# Fitting a nanobody to a helical face of a PqqD family protein

How does a binder grip a helix that offers little to hold? On this PqqD family protein from the Terrabacteria group, glycines and alanines lie among leucines and charged side chains, so a nanobody must cover a shallow, nonpolar surface while accommodating the charges around it.

Target sequence: MRIKQGFVMRDVAGQAVVIATGDASRDFHGMVKLNQTAAVVWHGVEEGLDVKAIAERLVAEYDVEAGRALADVGALLARMREQGFVED

Starting nanobody: EVQLLESGGGEVQPGGSLRLSCAASGFTFGNYAMSWYRQAPGKQREWVSVINLLGDTLYAESVKGRFTISRDNAKNTLYLQMSSLRAEDTAVYYCAKHDGFYNKGSDYWGQGTLVTVKP

The predicted pose of the binder on its target:
Amino acid sequence: MRIKQGFVMRDVAGQAVVIATGDASRDFHGMVKLNQTAAVVWHGVEEGLDVKAIAERLVAEYDVEAGRALADVGALLARMREQGFVED
Amino acid sequence: EVQLLESGGGEVQPGGSLRLSCAASGFTFGNYAMSWYRQAPGKQREWVSVINLLGDTLYAESVKGRFTISRDNAKNTLYLQMSSLRAEDTAVYYCAKHDGFYNKGSDYWGQGTLVTVKP
Repeated sequence: MRIKQGFVMRDVAGQAVVIATGDASRDFHGMVKLNQTAAVVWHGVEEGLDVKAIAERLVAEYDVEAGRALADVGALLARMREQGFVED
Repeated sequence: EVQLLESGGGEVQPGGSLRLSCAASGFTFGNYAMSWYRQAPGKQREWVSVINLLGDTLYAESVKGRFTISRDNAKNTLYLQMSSLRAEDTAVYYCAKHDGFYNKGSDYWGQGTLVTVKP
């Protein structure tokens, strides 16, 4: 699983946002704001981490229940795939 | 409306096995993470295991290696295979549907099924 070419995450005034670049910007307009959890998931995918490793990072950094962390990472990745940000 | 119905609880001897089931309806089952929780008498409810929509699983340390969570999306059913049961596993076991993101999702719960491990 990887971030599709043409999408980057930028920090804009302390806010993580996803922006389309190059050819992707023709079909995708605007910015998608990412909360801290979504930004961690995005970085994890960029680093090549699997779902379990991303969830463990969330537990370590945010003191969140492991079950909730794994649920959220799965839901986030499914949403990112649906929005066209991620590919296998 | 979301409905979760647990079954398969009962009495068992230490070292024994049980398989719990949770029949789900009222939502697209395969699109959601599902968990098992348990509540022993006099204790707070605790998380046992999760399976997300991608099929990834995690377990509480106390049950790792003894319990296996699984799902059958065609039957809208969540399972918990419990083995090497111990007295401390005695609890009411609850099926839960995870809804939304961790920052404001509402979870849905079943009524529970009792597992008693005789001393």

Every structure and effect described here is computed, not measured. Numbering is sequential along each chain, with no antibody scheme, and residues belong to the binder unless marked as the target's. Each step modifies the parent sequence, meaning the best design so far.

## CDR3 and its CDR2 neighbours

Step 1 substitutes H to Y at position 98, where histidine rests against target A71. This is predicted to make the binder far more potent. Y98 keeps that contact, extends over target G67 and R68, and hydrogen-bonds to target E65. The larger ring probably covers the shallow surface better while bringing a hydroxyl to the carboxylate. Y98 is carried forward.

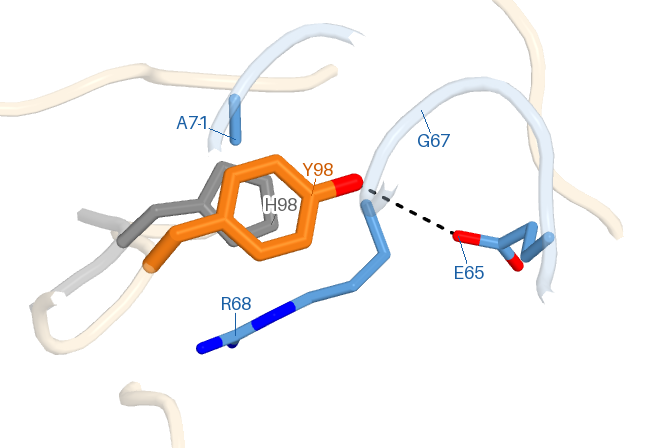
H to Y at position 98 beside target E65, G67, R68 and A71, with the old side chain gray, the new one orange and target residues blue. Each close-up shows one of several predicted models, with close polar atoms joined by dashes; the text follows the consensus of the predictions, so the two can differ.

Step 2 combines V to S at position 50 with Y to N at position 102. V50 touches target G67 and L70, and Y102 touches target T37, V64 and D72. Predicted binding is about the same, so the parent stays. S50 only grazes its partners, N102 has no stable contact, and D56 leaves target L70. The contacts do not explain why these losses cost so little.

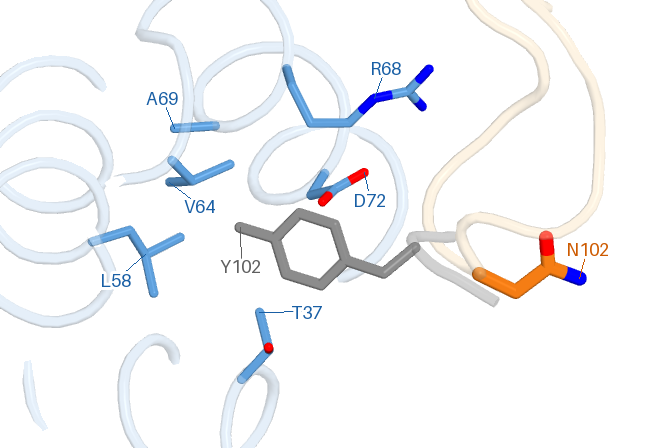
Y to N at position 102, with target residues including T37, V64 and D72.

Step 3 makes L to R at position 53, Y to M at position 98 and D to G at position 107. L53 lies on target G74, Y98 reaches from target E65 to A71, and D107 forms a salt bridge with target R68. The complex is expected to form far less readily. No reliable binding geometry emerges; losing the tyrosine may contribute, but the substitutions cannot be separated.

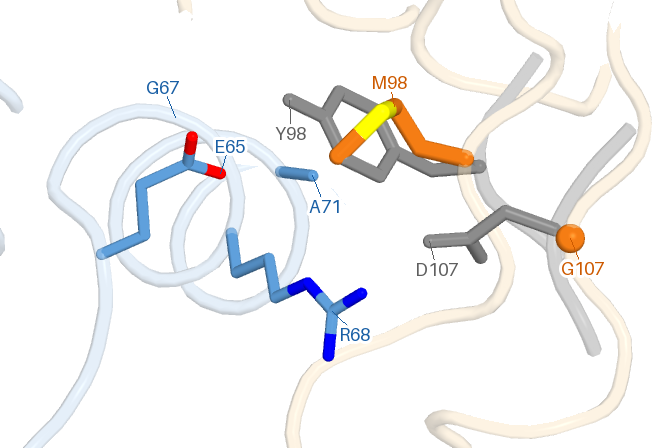
Y to M at position 98 and D to G at position 107, with target E65, G67, R68 and A71.

Step 4 makes D to M at position 56, D to E at position 99 and Y to H at position 102. D56 contacts target V51 and L70, D99 brushes target R68, and Y102 meets target T37, V64 and D72. With these in place, the binder is predicted to underperform the parent badly. M56 retains only target V51, E99 has no lasting partner, and H102 skims target T37. F101 shifts from target L76 to target Y62 and V64, suggesting an unfavorable rearrangement of CDR3.

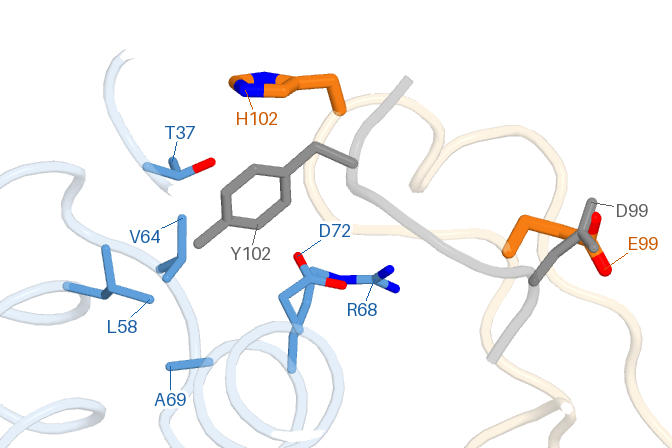
Y to H at position 102 and D to E at position 99, with target T37, V64, R68 and D72.

Step 5 makes Y to R at position 98, F to H at position 101 and Y to F at position 102. Y98 hydrogen-bonds to target E65, F101 touches target L76, and Y102 lies against target T37, V64 and D72. The variant loses heavily on predicted affinity. R98 forms a salt bridge with target E65 but approaches target R68, while H101 and F102 only graze target D72. Repulsion and lost packing may outweigh the new ion pair.

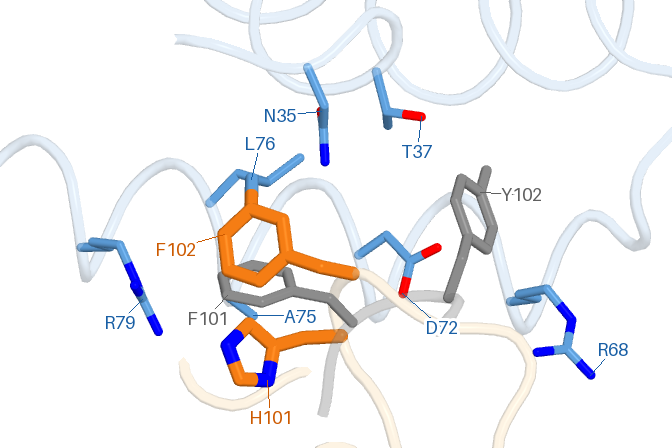
Y to F at position 102 and F to H at position 101, with target T37, R68, D72 and L76.

## Around the rim of the interface

Step 6 substitutes D to V at position 56, which touches target V51 and L70. If tested, the variant is expected to come out about level with the parent, which is retained. Valine keeps both contacts and adds target K52, so the acid appears dispensable here.

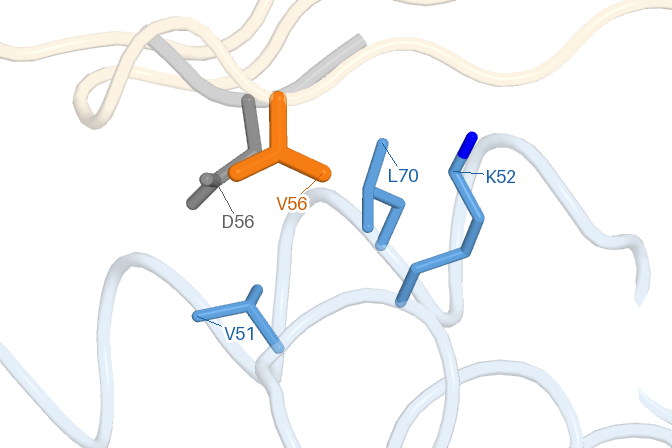
D to V at position 56, with target V51, K52 and L70.

Step 7 makes L to I at positions 53 and 58, and G to I at position 100. L53 covers target G74, L58 meets target K52 and L70, and G100 has a backbone hydrogen bond to target R68. These are predicted to render the binder far less potent. I53 and I58 keep their partners, with I58 adding target A66, while I100 trades the hydrogen bond for contact with target A75. Replacing glycine may strain the loop, though that change is not isolated.

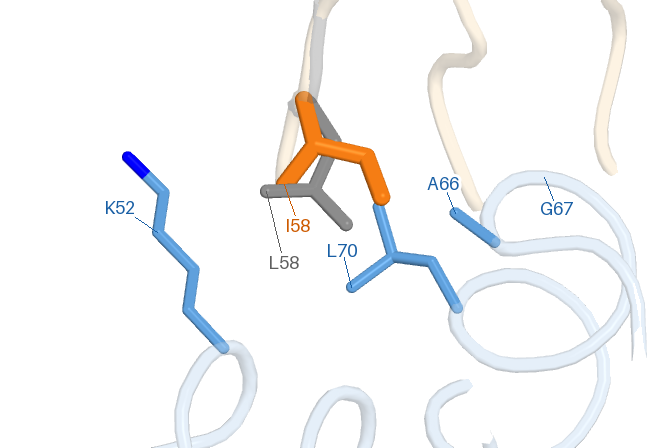
L to I at position 58, with target K52, A66, G67 and L70.

Step 8 substitutes N to E at position 31, a CDR1 residue without a stable target contact. Computed binding is essentially unchanged, and the parent stays. Glutamate finds no partner either, which probably explains the indifference.

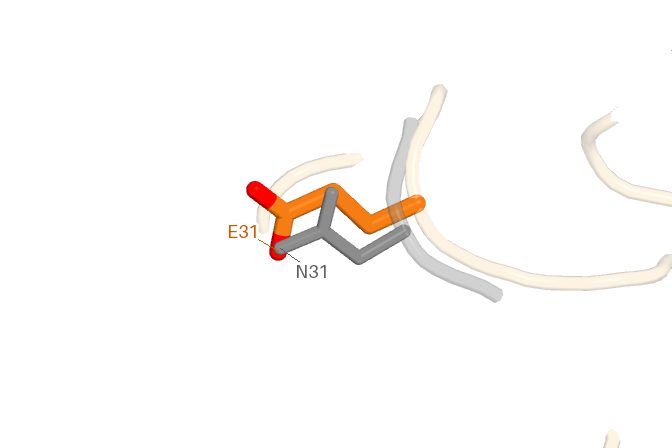
N to E at position 31, with no target residue near enough to draw.

Step 9 makes V to D at position 50, L to D at position 54 and D to V at position 56. V50 covers target G67 and L70, L54 covers target G74 and L77, and D56 meets target V51 and L70. The complex is predicted to form far less readily. The binder cannot be placed with confidence. Since V56 alone is tolerated, the likely burden is the new aspartates, which would shed water to face nonpolar surface.

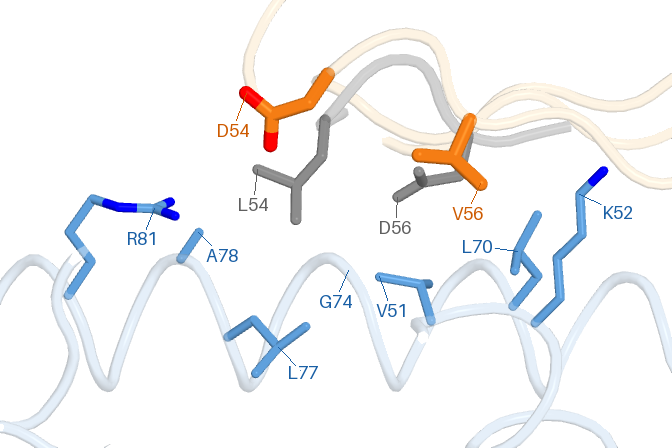
L to D at position 54 and D to V at position 56, laid onto the parent's pose, with target V51, L70, G74 and L77.

Step 10 substitutes F to K at position 101, whose ring touches target L76. With lysine in place, the binder roughly matches the parent in the prediction and does not replace it. K101 brushes target R68 and D72, while Y102 takes over target L76, perhaps compensating for the missing ring.

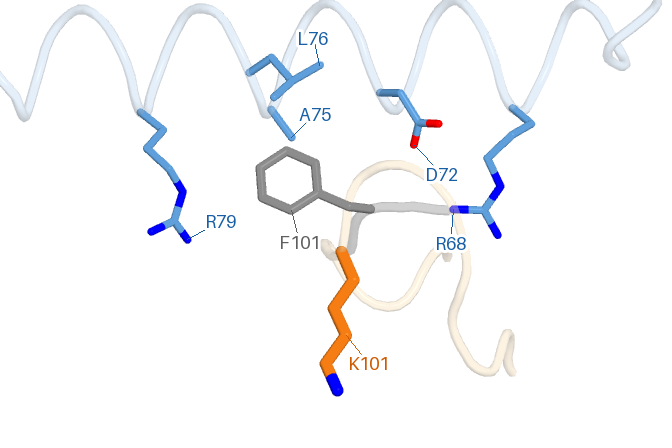
F to K at position 101, with target R68, D72, A75, L76 and R79.

## The base of CDR2 against target G67 and L70

Step 11 substitutes V to L at position 50, which sits on target G67 and L70. The variant loses by a wide margin on modelled affinity. Leucine adds target A71, but framework residues Y37 and W47 both lose target E65, including the Y37 hydrogen bond. The extra bulk seems to wedge the surfaces apart, so a local gain costs contacts elsewhere.

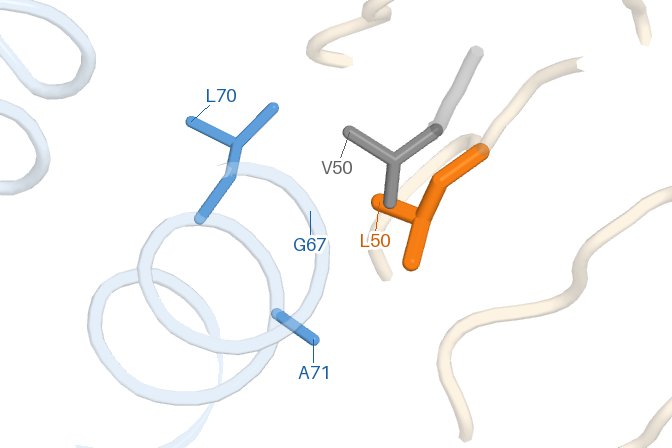
V to L at position 50, with target G67, L70 and A71.

Step 12 pairs V to T at position 50 with D to V at position 107. V50 contacts target G67 and L70, and D107 makes the salt bridge to target R68. If tested, this variant is expected to come out ahead, and both substitutions enter the parent sequence. Threonine, close to valine in shape, keeps the same partners, while V107 only grazes target R68 and D56 leaves target L70. These contacts do not explain the gain.

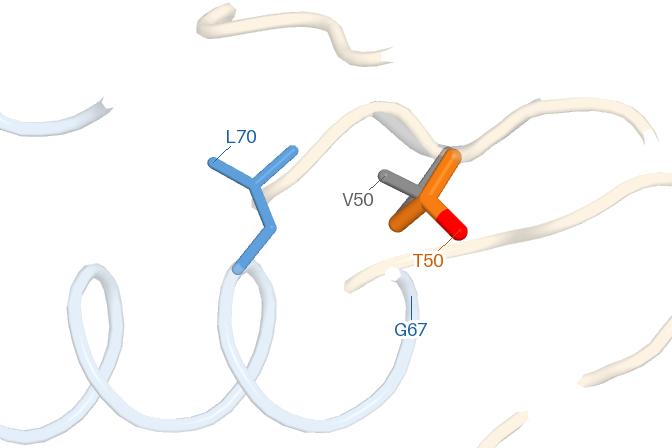
V to T at position 50, with target G67 and L70.

## CDR2 and CDR3 along the helix

Step 13 substitutes Y to F at position 102, which now touches target T37 and has a backbone hydrogen bond to target D72. This is predicted to leave the binder about equally potent, so tyrosine stays. F102 keeps both interactions and adds target Y62, V64 and R68. The hydroxyl appears unnecessary in this setting.

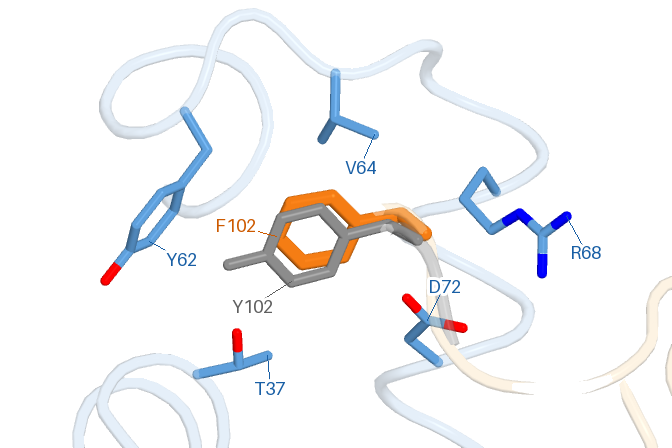
Y to F at position 102, with target T37, Y62, V64, R68 and D72.

Step 14 makes N to D at position 52, Y to H at position 98 and Y to F at position 102. N52 hydrogen-bonds to the backbone of target L70, Y98 covers target G67, R68 and A71, and Y102 meets target T37 and D72. Predicted binding is far weaker, with no dependable arrangement of the complex. F102 alone is tolerated, so suspicion falls on the smaller ring at 98 and on aspartate, whose side chain cannot donate a hydrogen bond as asparagine's does.

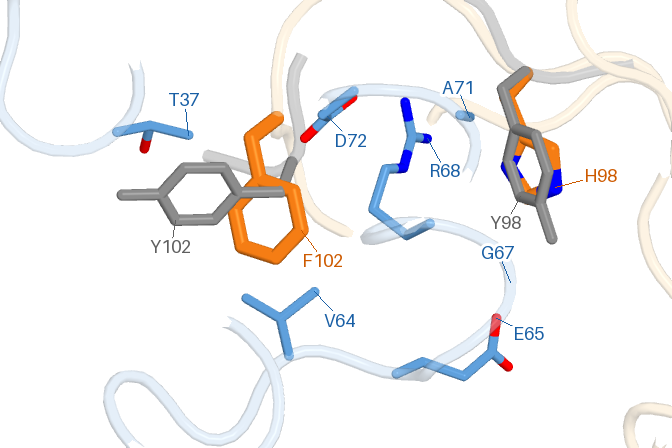
Y to F at position 102 and Y to H at position 98, laid onto the parent's pose, with target T37, E65, R68, A71 and D72.

Step 15 combines T to L at position 50 with L to E at position 53. T50 rests on target G67 and L70, and L53 on target G74. The complex is expected to form far less readily, and its geometry is uncertain. Leucine may again crowd position 50, while glutamate would find no countercharge on a glycine.

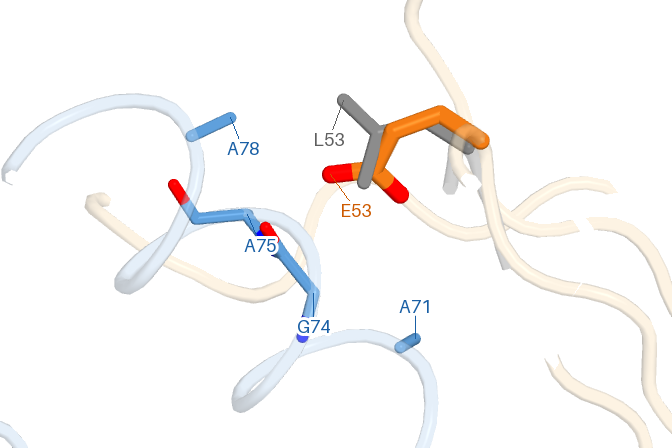
L to E at position 53, laid onto the parent's pose, with target A71, G74, A75 and A78.

Step 16 makes F to E at position 101 and S to E at position 106. F101 now lies against target A75, L76 and R79, and S106 has a backbone hydrogen bond to target R68. With both in place, the binder is predicted to roughly match the parent, which stays. Each glutamate only brushes target R68, again suggesting that the ring at 101 contributes little.

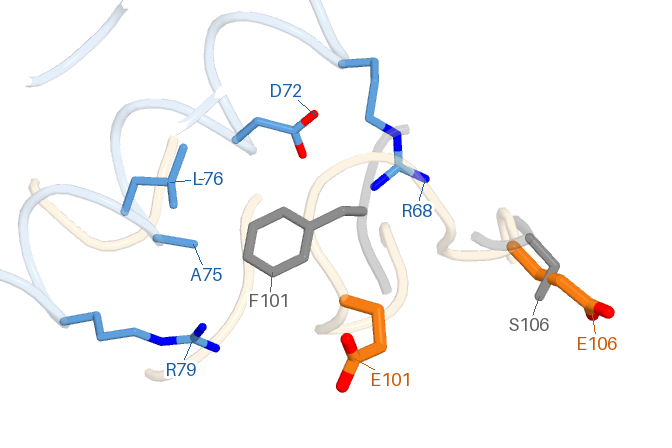
F to E at position 101 and S to E at position 106, with target R68, A75, L76 and R79.

Step 17 makes L to M at position 58, F to D at position 101 and Y to R at position 102. L58 touches target K52 and L70, F101 touches target A75, L76 and R79, and Y102 meets target T37 and D72. The variant wins on predicted affinity and becomes the parent sequence. M58 keeps the same partners, D101 skims target R68 and D72, and R102 hydrogen-bonds to target T37 while lying against target Y62 and R68. Arginine's long stem and polar tip may suit this mixed surface, but no substitution can be credited alone.

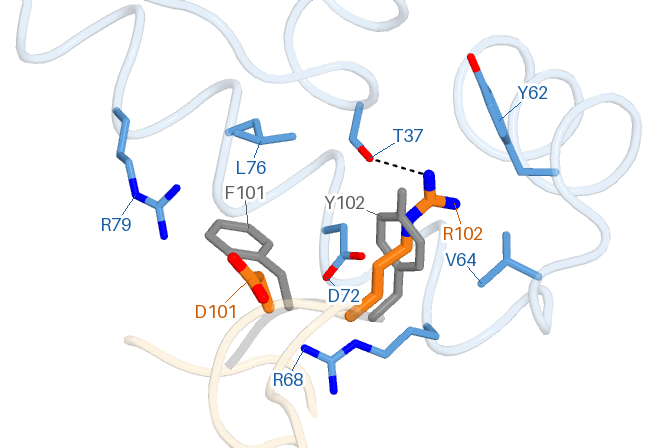
Y to R at position 102 and F to D at position 101, with target T37, Y62, R68 and D72.

Step 18 makes T to V at position 50, M to L at position 58 and D to F at position 101. T50 contacts target G67 and L70, M58 contacts target K52 and L70, and D101 grazes target R68 and D72. If tested, the variant is expected to fall behind the parent. V50 and L58 keep those partners, F101 regains target A75, L76 and R79, and D56 regains target L70. The added packing does not explain the decline, but at least one replaced residue apparently helps alongside R102.

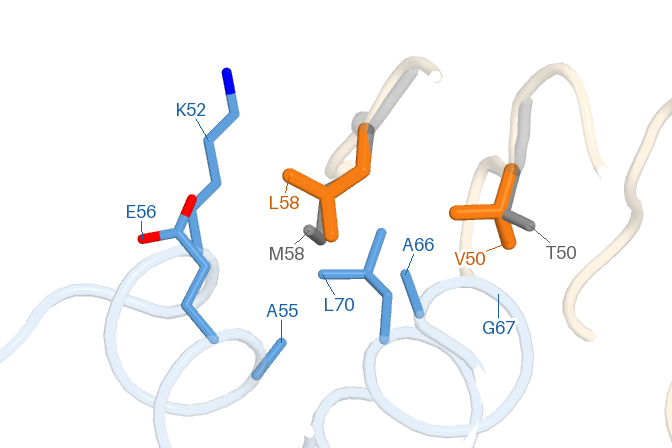
M to L at position 58 and T to V at position 50, with target K52, A66, G67 and L70.

Step 19 substitutes L to E at position 54, which covers target G74 and L77. This is predicted to render the binder less potent. Glutamate gives up both contacts for a salt bridge with target R81, which probably cannot repay the lost nonpolar packing.

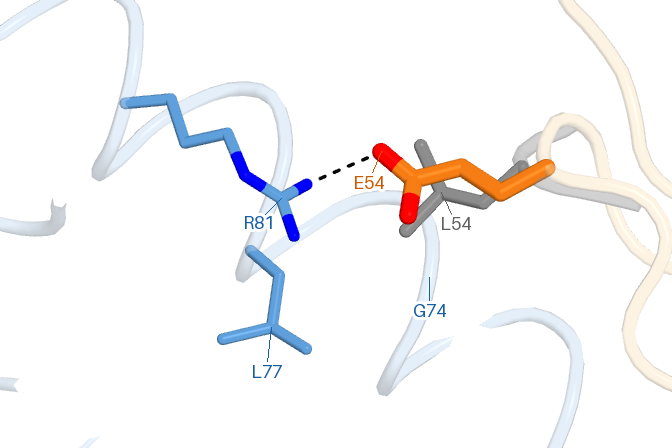
L to E at position 54, with target G74, L77 and R81.

## The interface as a whole

The best design comes from step 17 and is predicted to bind far better than the start. It carries T50, M58, Y98, D101, R102 and V107.

Final sequence: EVQLLESGGGEVQPGGSLRLSCAASGFTFGNYAMSWYRQAPGKQREWVSTINLLGDTMYAESVKGRFTISRDNAKNTLYLQMSSLRAEDTAVYYCAKYDGDRNKGSVYWGQGTLVTVKP

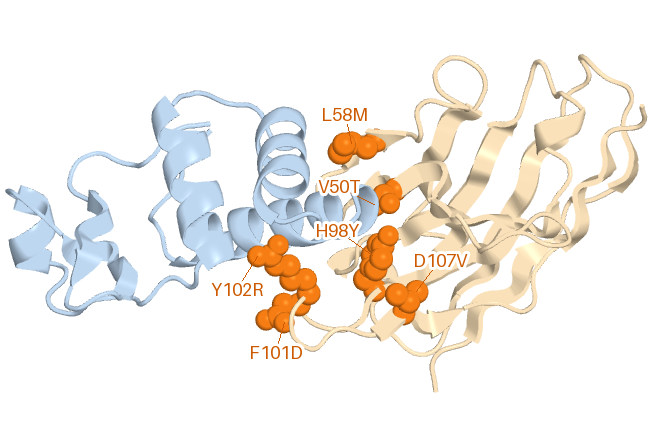
The final complex, with the target pale blue, the binder pale orange and side chains that differ from the start as orange spheres.

The predictions favor a close fit over target G67, L70 and A71. The clearest preferences are tyrosine at position 98 and a compact side chain, such as threonine or valine, at position 50. Around them, Y37 and W47 hold target E65, N52 bonds to the backbone of target L70, and G100 makes a backbone hydrogen bond to target R68, although none of these is varied alone.

Along CDR2, the predictions favor nonpolar cover: leucine at 54 over target G74 and L77, with less direct support for leucine at 53 and methionine at 58. Position 102 accommodates an aromatic ring or, in the best combination, arginine reaching target T37. Positions 31, 56 and 101 tolerate changes of charge.

The predictions disfavor extra bulk at 50, acids facing the nonpolar stretch of the helix and, more tentatively, a positive charge at 98 or a branched residue at 100. At this site they favor preserving snug packing over trading it for a salt bridge.